A binder for this site on a sporulation protein from Oscillospiraceae had to cover greasy side chains without stranding the charged ones beside them. Burying the first kind releases water, but buried charges need polar partners. Every structure and outcome here was computed rather than measured.

Target sequence: MKRKKRANKEPFRINVVEMAMQPRLEIFGNRELVIDGCAGVLEYSAEKIRVRYGRMVLQIGGRNLKISNLGAKSLSVTGFFTGFEFLS

Starting antibody Fv, numbered sequentially along each chain: VH: QVQLVQSGAEVKETGESLNISCKVSGNSLTNYWVSWVRQMPGNGLEWMGRIYPDDSYTNYRPSFQGHVTISADKSTSTAYLQWRSLKASDTAMYYCARPLTGAIFWGKPLDIFQIWGQGTMVTVSS VL: EIVMTQSPLTLPVTPGAPASISCRSSQSLVDSDGGDLLDWYLQKPGQSPQLLIYLASIRKSGVPDRFSGSGSGTDFTLKISRVEAEDVGVYYCMQSLRGPDFGQGTRLEIK

A model of the two together, with the target as the first chain:
Amino acid sequence: MKRKKRANKEPFRINVVEMAMQPRLEIFGNRELVIDGCAGVLEYSAEKIRVRYGRMVLQIGGRNLKISNLGAKSLSVTGFFTGFEFLS
Amino acid sequence: QVQLVQSGAEVKETGESLNISCKVSGNSLTNYWVSWVRQMPGNGLEWMGRIYPDDSYTNYRPSFQGHVTISADKSTSTAYLQWRSLKASDTAMYYCARPLTGAIFWGKPLDIFQIWGQGTMVTVSS
Amino acid sequence: EIVMTQSPLTLPVTPGAPASISCRSSQSLVDSDGGDLLDWYLQKPGQSPQLLIYLASIRKSGVPDRFSGSGSGTDFTLKISRVEAEDVGVYYCMQSLRGPDFGQGTRLEIK
């Protein structure tokens, strides 16, 4: 079994203001969305999904919600969307 | 629903070895970290370390490194906390805990513990 | 390690009264995305800890809205607008920025 290396304590950190990439949300009708640049899935059910969205949390409300693709910096959600809320 | 089910309470003597377990059951979205948290009698919570069961990569709180071993068996979805020689000061409640998903996007651990095991009480008498 | 300091350590409260718990960190808890990685847990008597609030201010789904979190950087507060009997237990803040550290806990009691 190969050991996966993680960045433990990395001394190479920029001491000036970091240029953070803003996450992007693309919604296709009320049935599919794609998020690029989110920092993780926080809560997940068929009625509610919460993802880290910059300093905020994006809440996706609906029914039959599923994460249909989970990439390195992106995810796709399918289902029937009834609402979107940015929580802070 | 994801649940963490821990092995039963243990009553041991100083110098004995011990292996306690934490089994993940239910659907999991991705691979995930499992953490161990100690609670000594009458005291607060103390994070001990974590393991990524997929490749057994571990991080320990420095005060626990060398004193316990954290391991996992990916095929049984079980994490373990092990002692080679118990001390009376090891008497405590031990919890396993994890985030809902192991979706540590971009290699960053997510230590927001949404799921906790029921706890394993370990009593060590001299 | 980041030192997490809670106050008070014991908080007796009359039912229906508000409660406030302070948590301070020895370092800023802001991550590269600008979020505060500070969480609050409740451990009711005889139970495992349960998550109440994450990212300083976001209530976990199902947590009553009488619980609220605020603060940023190094100073954080958990508030309960009206304490109920079921709120009895020990409240912990925890930083999740760099290998977790818990505060020492605040025991909430009904007096």
């Amino acid at each position: 079994m190969k050991r996966k290396k993680r960045a433990n304590k990395e001394p190479f950190r920029i001491n000036v203001v970091e240029m953070a990439m803003q996450p992007r949300l693309e919604i296709f009708g009320n049935r599919e969305l794609v998020i690029d640049g989110c920092a993780g899935v926080l809560e997940y059910s068929a009625e509610k999904i919460r993802v880290r969205y910059g300093r905020m949390v994006l809440q996706i409300g609906g029914r039959n919600l599923k994460i249909s693709n989970l990439g390195a910096k992106s995810l796709s959600v399918t289902g029937f969307f009834t609402g979107f809320e940015f929580l802070s | 629903q994801v649940q963490l089910v821990q092995s039963g309470a243990e009553v041991k003597e100083t110098g004995e070895s011990l292996n306690i377990s934490c089994k993940v059951s239910g659907n999991s979205l991705t691979n995930y970290w499992v953490s161990w948290v100690r609670q000594m009698p009458g005291n607060g919570l103390e994070w001990m370390g974590r393991i990524y069961p997929d490749d057994s990569y571990t991080n320990y709180r420095p005060s626990f490194q060398g004193h316990v071993t954290i391991s996992a068996d990916k095929s049984t979805s079980t994490a373990y906390l092990q002692w080679r020689s118990l001390k009376a000061s090891d008497t405590a409640m031990y919890y396993c805990a994890r985030p809902l998903t192991g979706a540590i996007f971009w290699g960053k651990p997510l230590d927001i513990f949404q799921i906790w095991g029921q706890g394993t009480m370990v009593t060590v008498s001299s | 390690e980041i030192v997490m300091t809670q106050s008070p350590l014991t908080l007796p409260v009359t039912p229906g009264a508000p409660a406030s718990i302070s948590c301070r960190s020895s370092q800023s808890l802001v991550d590269s995305d600008g979020g505060d990685l500070l969480d609050w847990y409740l451990q009711k008597p005889g139970q495992s800890p349960q998550l109440l609030i994450y990212l300083a201010s976001i209530r976990k789904s199902g947590v009553p809205d009488r619980f609220s979190g605020s603060g940023s950087g190094t100073d954080f507060t958990l508030k309960i607008s009206r304490v109920e009997a079921e709120d009895v237990g020990v409240y912990y803040c925890m930083q999740s920025l760099r290998g977790p550290d818990f505060g020492q806990g605040t025991r909430l009691e009904i007096k």

This Fv was the first template, the best design so far, on which variants were built. Its heavy-chain CDR-H3 lay along target residues C38 to Y44, while its light chain met target E43, K48, R50 and R52.

Per the model, heavy-chain L100W, G107F and Q114A with light-chain G35A probably left recognition intact. The larger W100 added target V41 and L42 to leucine's contacts, and F107 reached target V16. But the pose shifted, costing light-chain hydrogen bonds to target R55 and S88, so gains and losses may have cancelled. The template stayed.

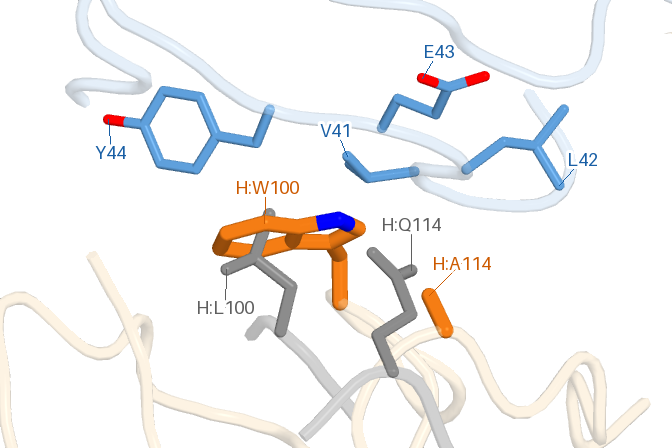
Heavy-chain L100W and Q114A near target V41 to Y44, with old side chains gray, new ones orange and target residues blue. These views use one predicted model apiece and draw its polar contacts as dashes; the text goes by what most predictions agree on, which may be fewer bonds.

The variant with heavy-chain T30D and light-chain D33R and L37S was predicted to bind worse. In CDR-L1, R33 kept the backbone hydrogen bond to target R55 and added packing on target A39 and R52. However, it put a positive charge among arginines, where repulsion plausibly outweighed that packing.

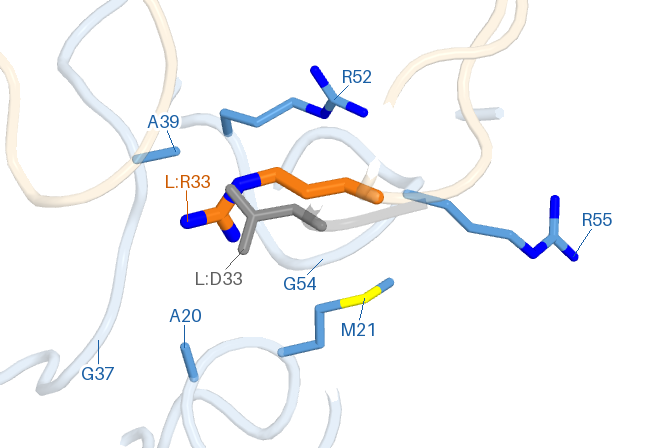
Light-chain D33R near target A39, R52, G54 and R55.

Heavy-chain N59K with light-chain Y54W, K60S and R98Q was dropped, with far weaker predicted binding and no reliable pose. Only framework Y54 had made firm contacts, packing on target L42 and hydrogen-bonding to target E43 and R50. Tryptophan lacks its hydroxyl, making that mutation the leading suspect.

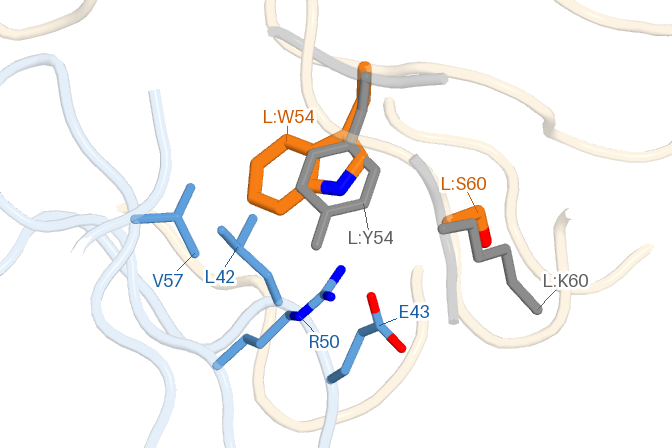
Light-chain Y54W and K60S, laid onto the template's pose, near target L42, E43 and R50.

Once heavy-chain D54E, Y57P and L100R and light-chain L37Y were introduced, predicted binding was about unchanged. R100 gave up leucine's packing on target E43 and Y44, suggesting it was dispensable. Light-chain D33 replaced D31 as the salt-bridge partner of target R52. The template stayed.

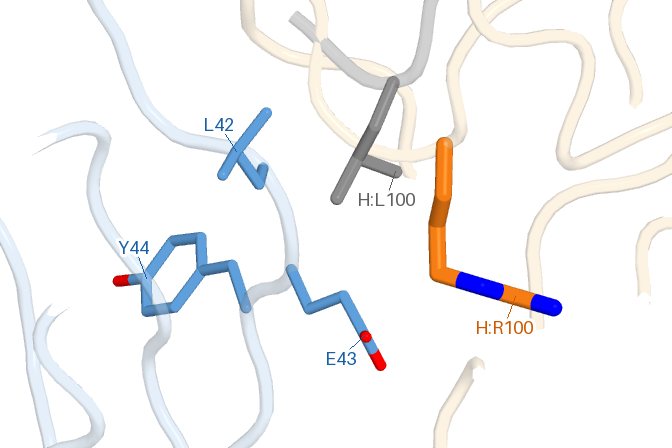
Heavy-chain L100R near target L42, E43 and Y44.

With heavy-chain D54N and F105W and light-chain S32Y and I58D, predicted binding came out far weaker, and no dependable pose emerged. Light-chain I58 had packed on target V57, L87 and S88, a largely greasy patch ill suited to aspartate. Enlarging heavy-chain F105 against target C38 to G40 may also have hurt.

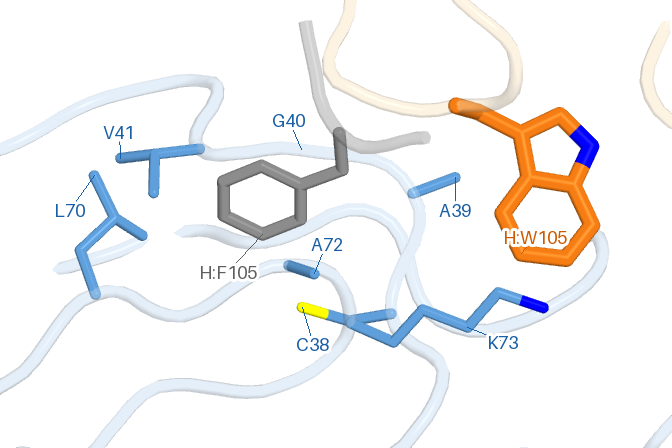
Heavy-chain F105W, laid onto the template's pose, near target C38, A39 and G40.

Against the template, light-chain G34N with S61K lost heavily on predicted affinity. The pose was uncertain, but S61 in CDR-L2 had hydrogen-bonded to target E43 and K48. Lysine would remove its hydroxyl and bring a like charge near target K48, while replacing G34 could strain CDR-L1.

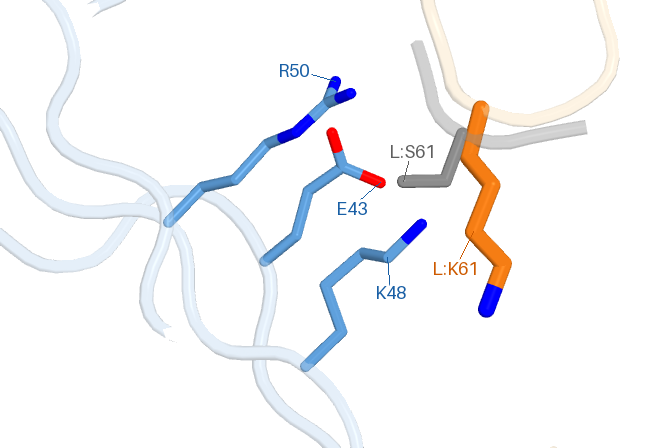
Light-chain S61K near target E43, K48 and R50.

Heavy-chain L100P, T101V, W106S and Q114A probably enhanced recognition, per the model, and this variant became the template. P100 packed on target L42, and V101 kept threonine's packing on target V41 without its hydrogen bond. S106 traded tryptophan's broad packing for a backbone hydrogen bond with target A72. A smaller, stiffer CDR-H3 may have seated better, though no mutation was tested alone.

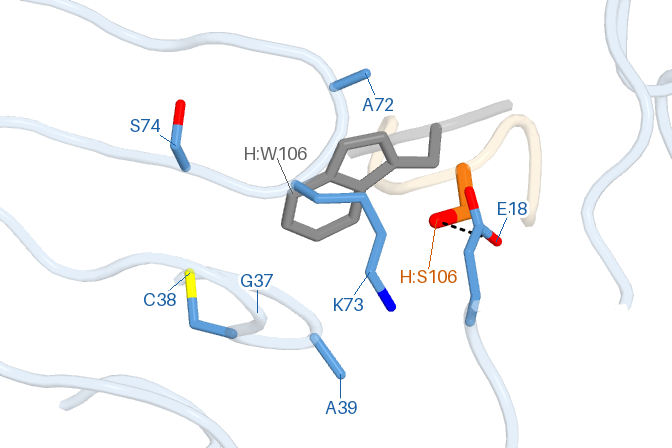
Heavy-chain W106S near target C38, A39, A72 and K73.

Next, heavy-chain I104E with light-chain I58P was predicted to bind better, and became the template. Neither new residue explained this directly: E104 made no lasting contact, and P58 only grazed target V57. The pose shifted, however, and heavy-chain F105 moved from target C38 to G40 onto Y44 and I67, perhaps a better hydrophobic bed for its ring.

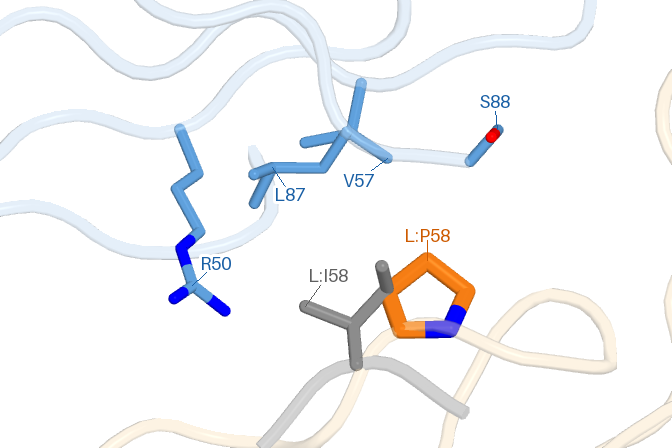
Light-chain I58P near target V57, L87 and S88.

Light-chain G35D with Y54S was discarded, its predicted binding far worse. D35 formed a salt bridge with target R52, but light-chain D31 lost its own. S54 barely reached target L42 and lost tyrosine's hydrogen bonds to target E43 and R50, suggesting that a hydroxyl needed the ring's reach here.

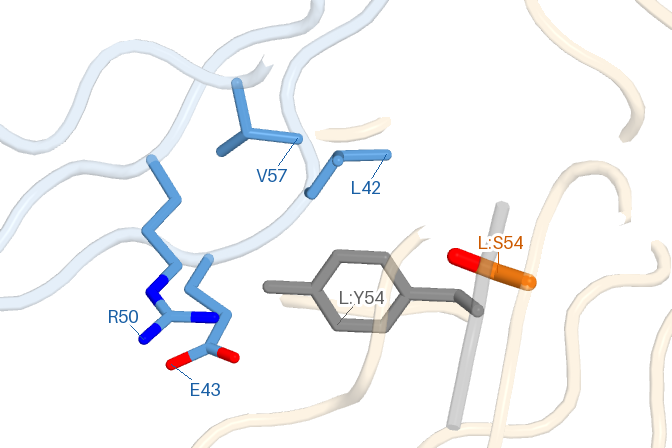
Light-chain Y54S near target L42, E43 and R50.

Once heavy-chain G102E and P109I and light-chain G34L were added, the Fv became a far weaker predicted binder, without a trustworthy pose. The original residues had only brushed the target, so lost contacts explained little. Replacing glycines and a proline may have disturbed the loops' shapes.

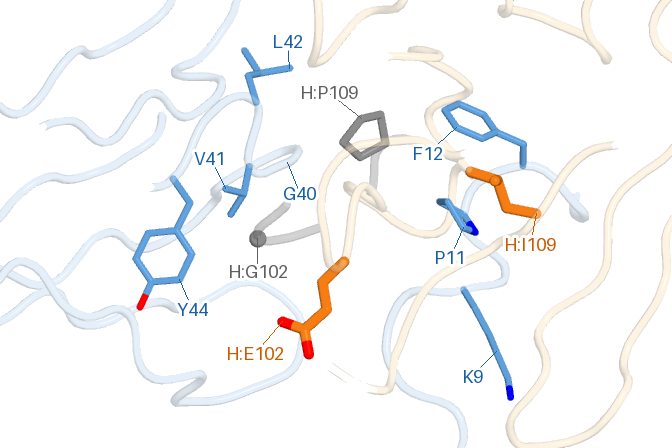
Heavy-chain G102E and P109I, laid onto the template's pose, near target G40, V41, L42 and Y44.

With heavy-chain G102D and G107T and light-chain D33I, computed binding fell far below the template's, and placement was unreliable. G102 had lain close to target V41 and Y44, possibly leaving no room for an acid. Light-chain D33 had packed on target A39 and bonded to the backbone of target R55, an arrangement that branched isoleucine might distort.

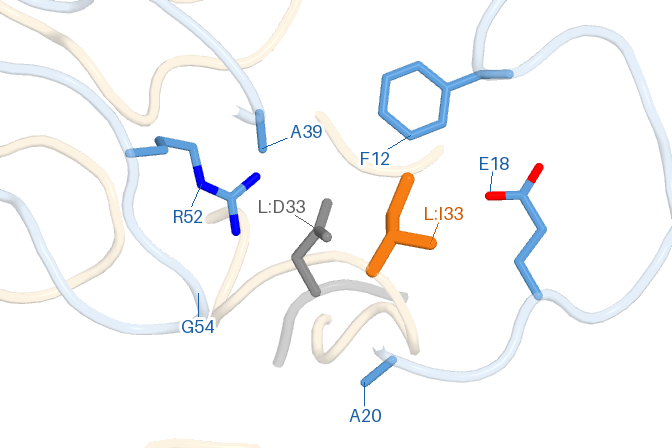
Light-chain D33I, laid onto the template's pose, near target A39, R52 and G54.

The variant carrying heavy-chain N31D and Y52F and light-chain G34N and S61H lost badly on predicted affinity, with no convincing pose. Neither heavy-chain position had held the target, whereas histidine could have disrupted serine's bonds to target E43 and K48. Both S61 replacements came with G34N, so their effects could not be separated.

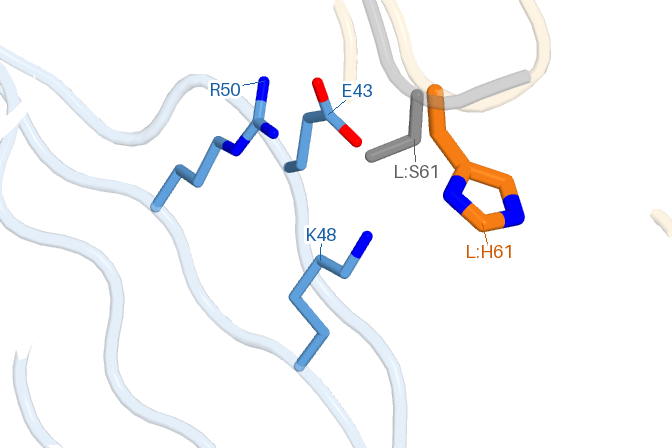
Light-chain S61H, laid onto the template's pose, near target E43, K48 and R50.

Per the model, heavy-chain Y57D and G107I with light-chain P58I probably improved recognition, and were carried forward. Previously idle, heavy-chain position 57 in CDR-H2 now formed a salt bridge with target K9. I107 packed on target K73, S74 and L75, where glycine had offered nothing, and made a backbone hydrogen bond with target A39. Light-chain I58 regained its original packing. In the shifted pose, heavy-chain N31 and Y52 also bonded to target N8, so the gain may have been shared.

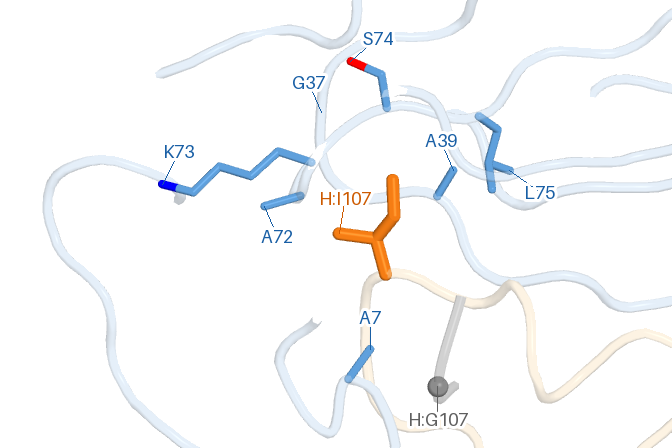
Heavy-chain G107I near target A39, K73, S74 and L75, with the old binder laid onto the new pose.

Heavy-chain D57Q with G102N was expected to bind worse. Neutral Q57 lost the salt bridge to target K9, and the bonds to target N8 vanished too. The acid may have anchored that target loop, although N102, which made no stable contact, could have contributed.

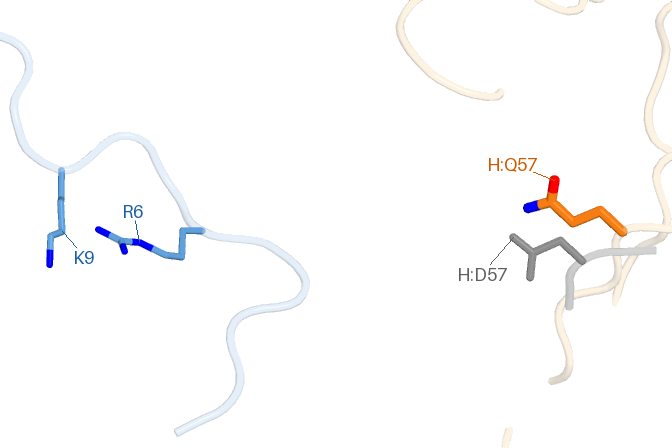
Heavy-chain D57Q near target R6 and K9.

Heavy-chain I107F with light-chain D31I, L37F and Y54N was set aside, with far poorer predicted binding. F107 left target S74 and L75 for a patch including C38, while light-chain I31 and F37 packed on target M19. That packing apparently could not repay the lost salt bridge to target R52 and tyrosine's bonds to target E43 and R50.

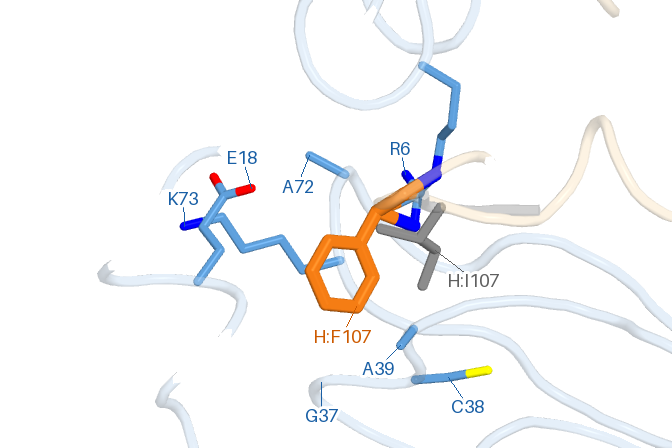
Heavy-chain I107F near target E18, C38, A39 and K73.

Once heavy-chain S106V and light-chain D31E were introduced, predicted binding became far weaker. E31 kept the salt bridge with target R52. V106 still packed on target G40 but, lacking a hydroxyl, lost serine's hydrogen bond to the backbone of target V41. The pose shifted and contacts with target N8 and K9 were lost. Valine was the likelier cause, though the longer acid may have mattered.

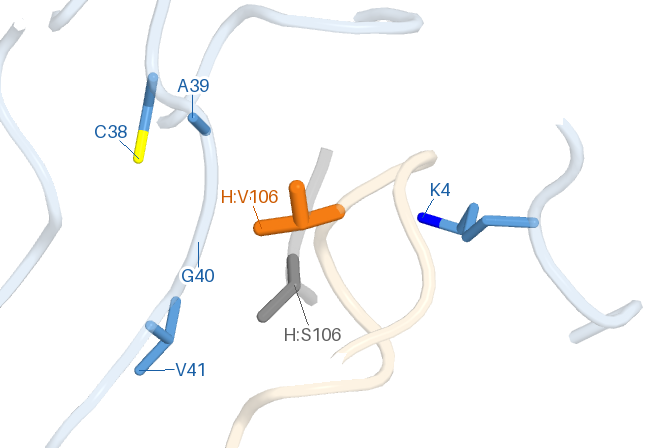
Heavy-chain S106V near target A39, G40 and V41.

The best design carried heavy-chain Y57D, L100P, T101V, I104E, W106S, G107I and Q114A, with the original light chain. It was predicted to bind far better than the start, with a confidently modelled interface.

Final sequence: VH: QVQLVQSGAEVKETGESLNISCKVSGNSLTNYWVSWVRQMPGNGLEWMGRIYPDDSDTNYRPSFQGHVTISADKSTSTAYLQWRSLKASDTAMYYCARPPVGAEFSIKPLDIFAIWGQGTMVTVSS VL: EIVMTQSPLTLPVTPGAPASISCRSSQSLVDSDGGDLLDWYLQKPGQSPQLLIYLASIRKSGVPDRFSGSGSGTDFTLKISRVEAEDVGVYYCMQSLRGPDFGQGTRLEIK

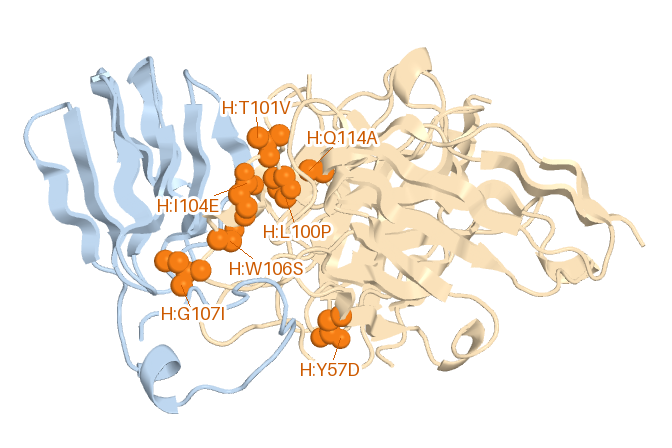
The final complex, target pale blue and binder pale orange, with side chains that differ from the start as orange spheres.

The predictions favored a polar light-chain anchor: tyrosine at 54 and serine at 61 for target E43, K48 and R50, and aspartate at 31 for target R52. On the heavy chain, they favored aspartate at 57 facing target K9, phenylalanine at 105 on target Y44 and I67, a small hydroxyl at 106 for the backbone of target V41, and isoleucine at 107 against target K73 to L75.

They argued against positive charge at light-chain 33, an acid at light-chain 58, and replacing the glycines at heavy-chain 102 and light-chain 34, though each was tested only alongside other mutations. Above all, they disfavored trading established hydrogen bonds and salt bridges for extra bulk.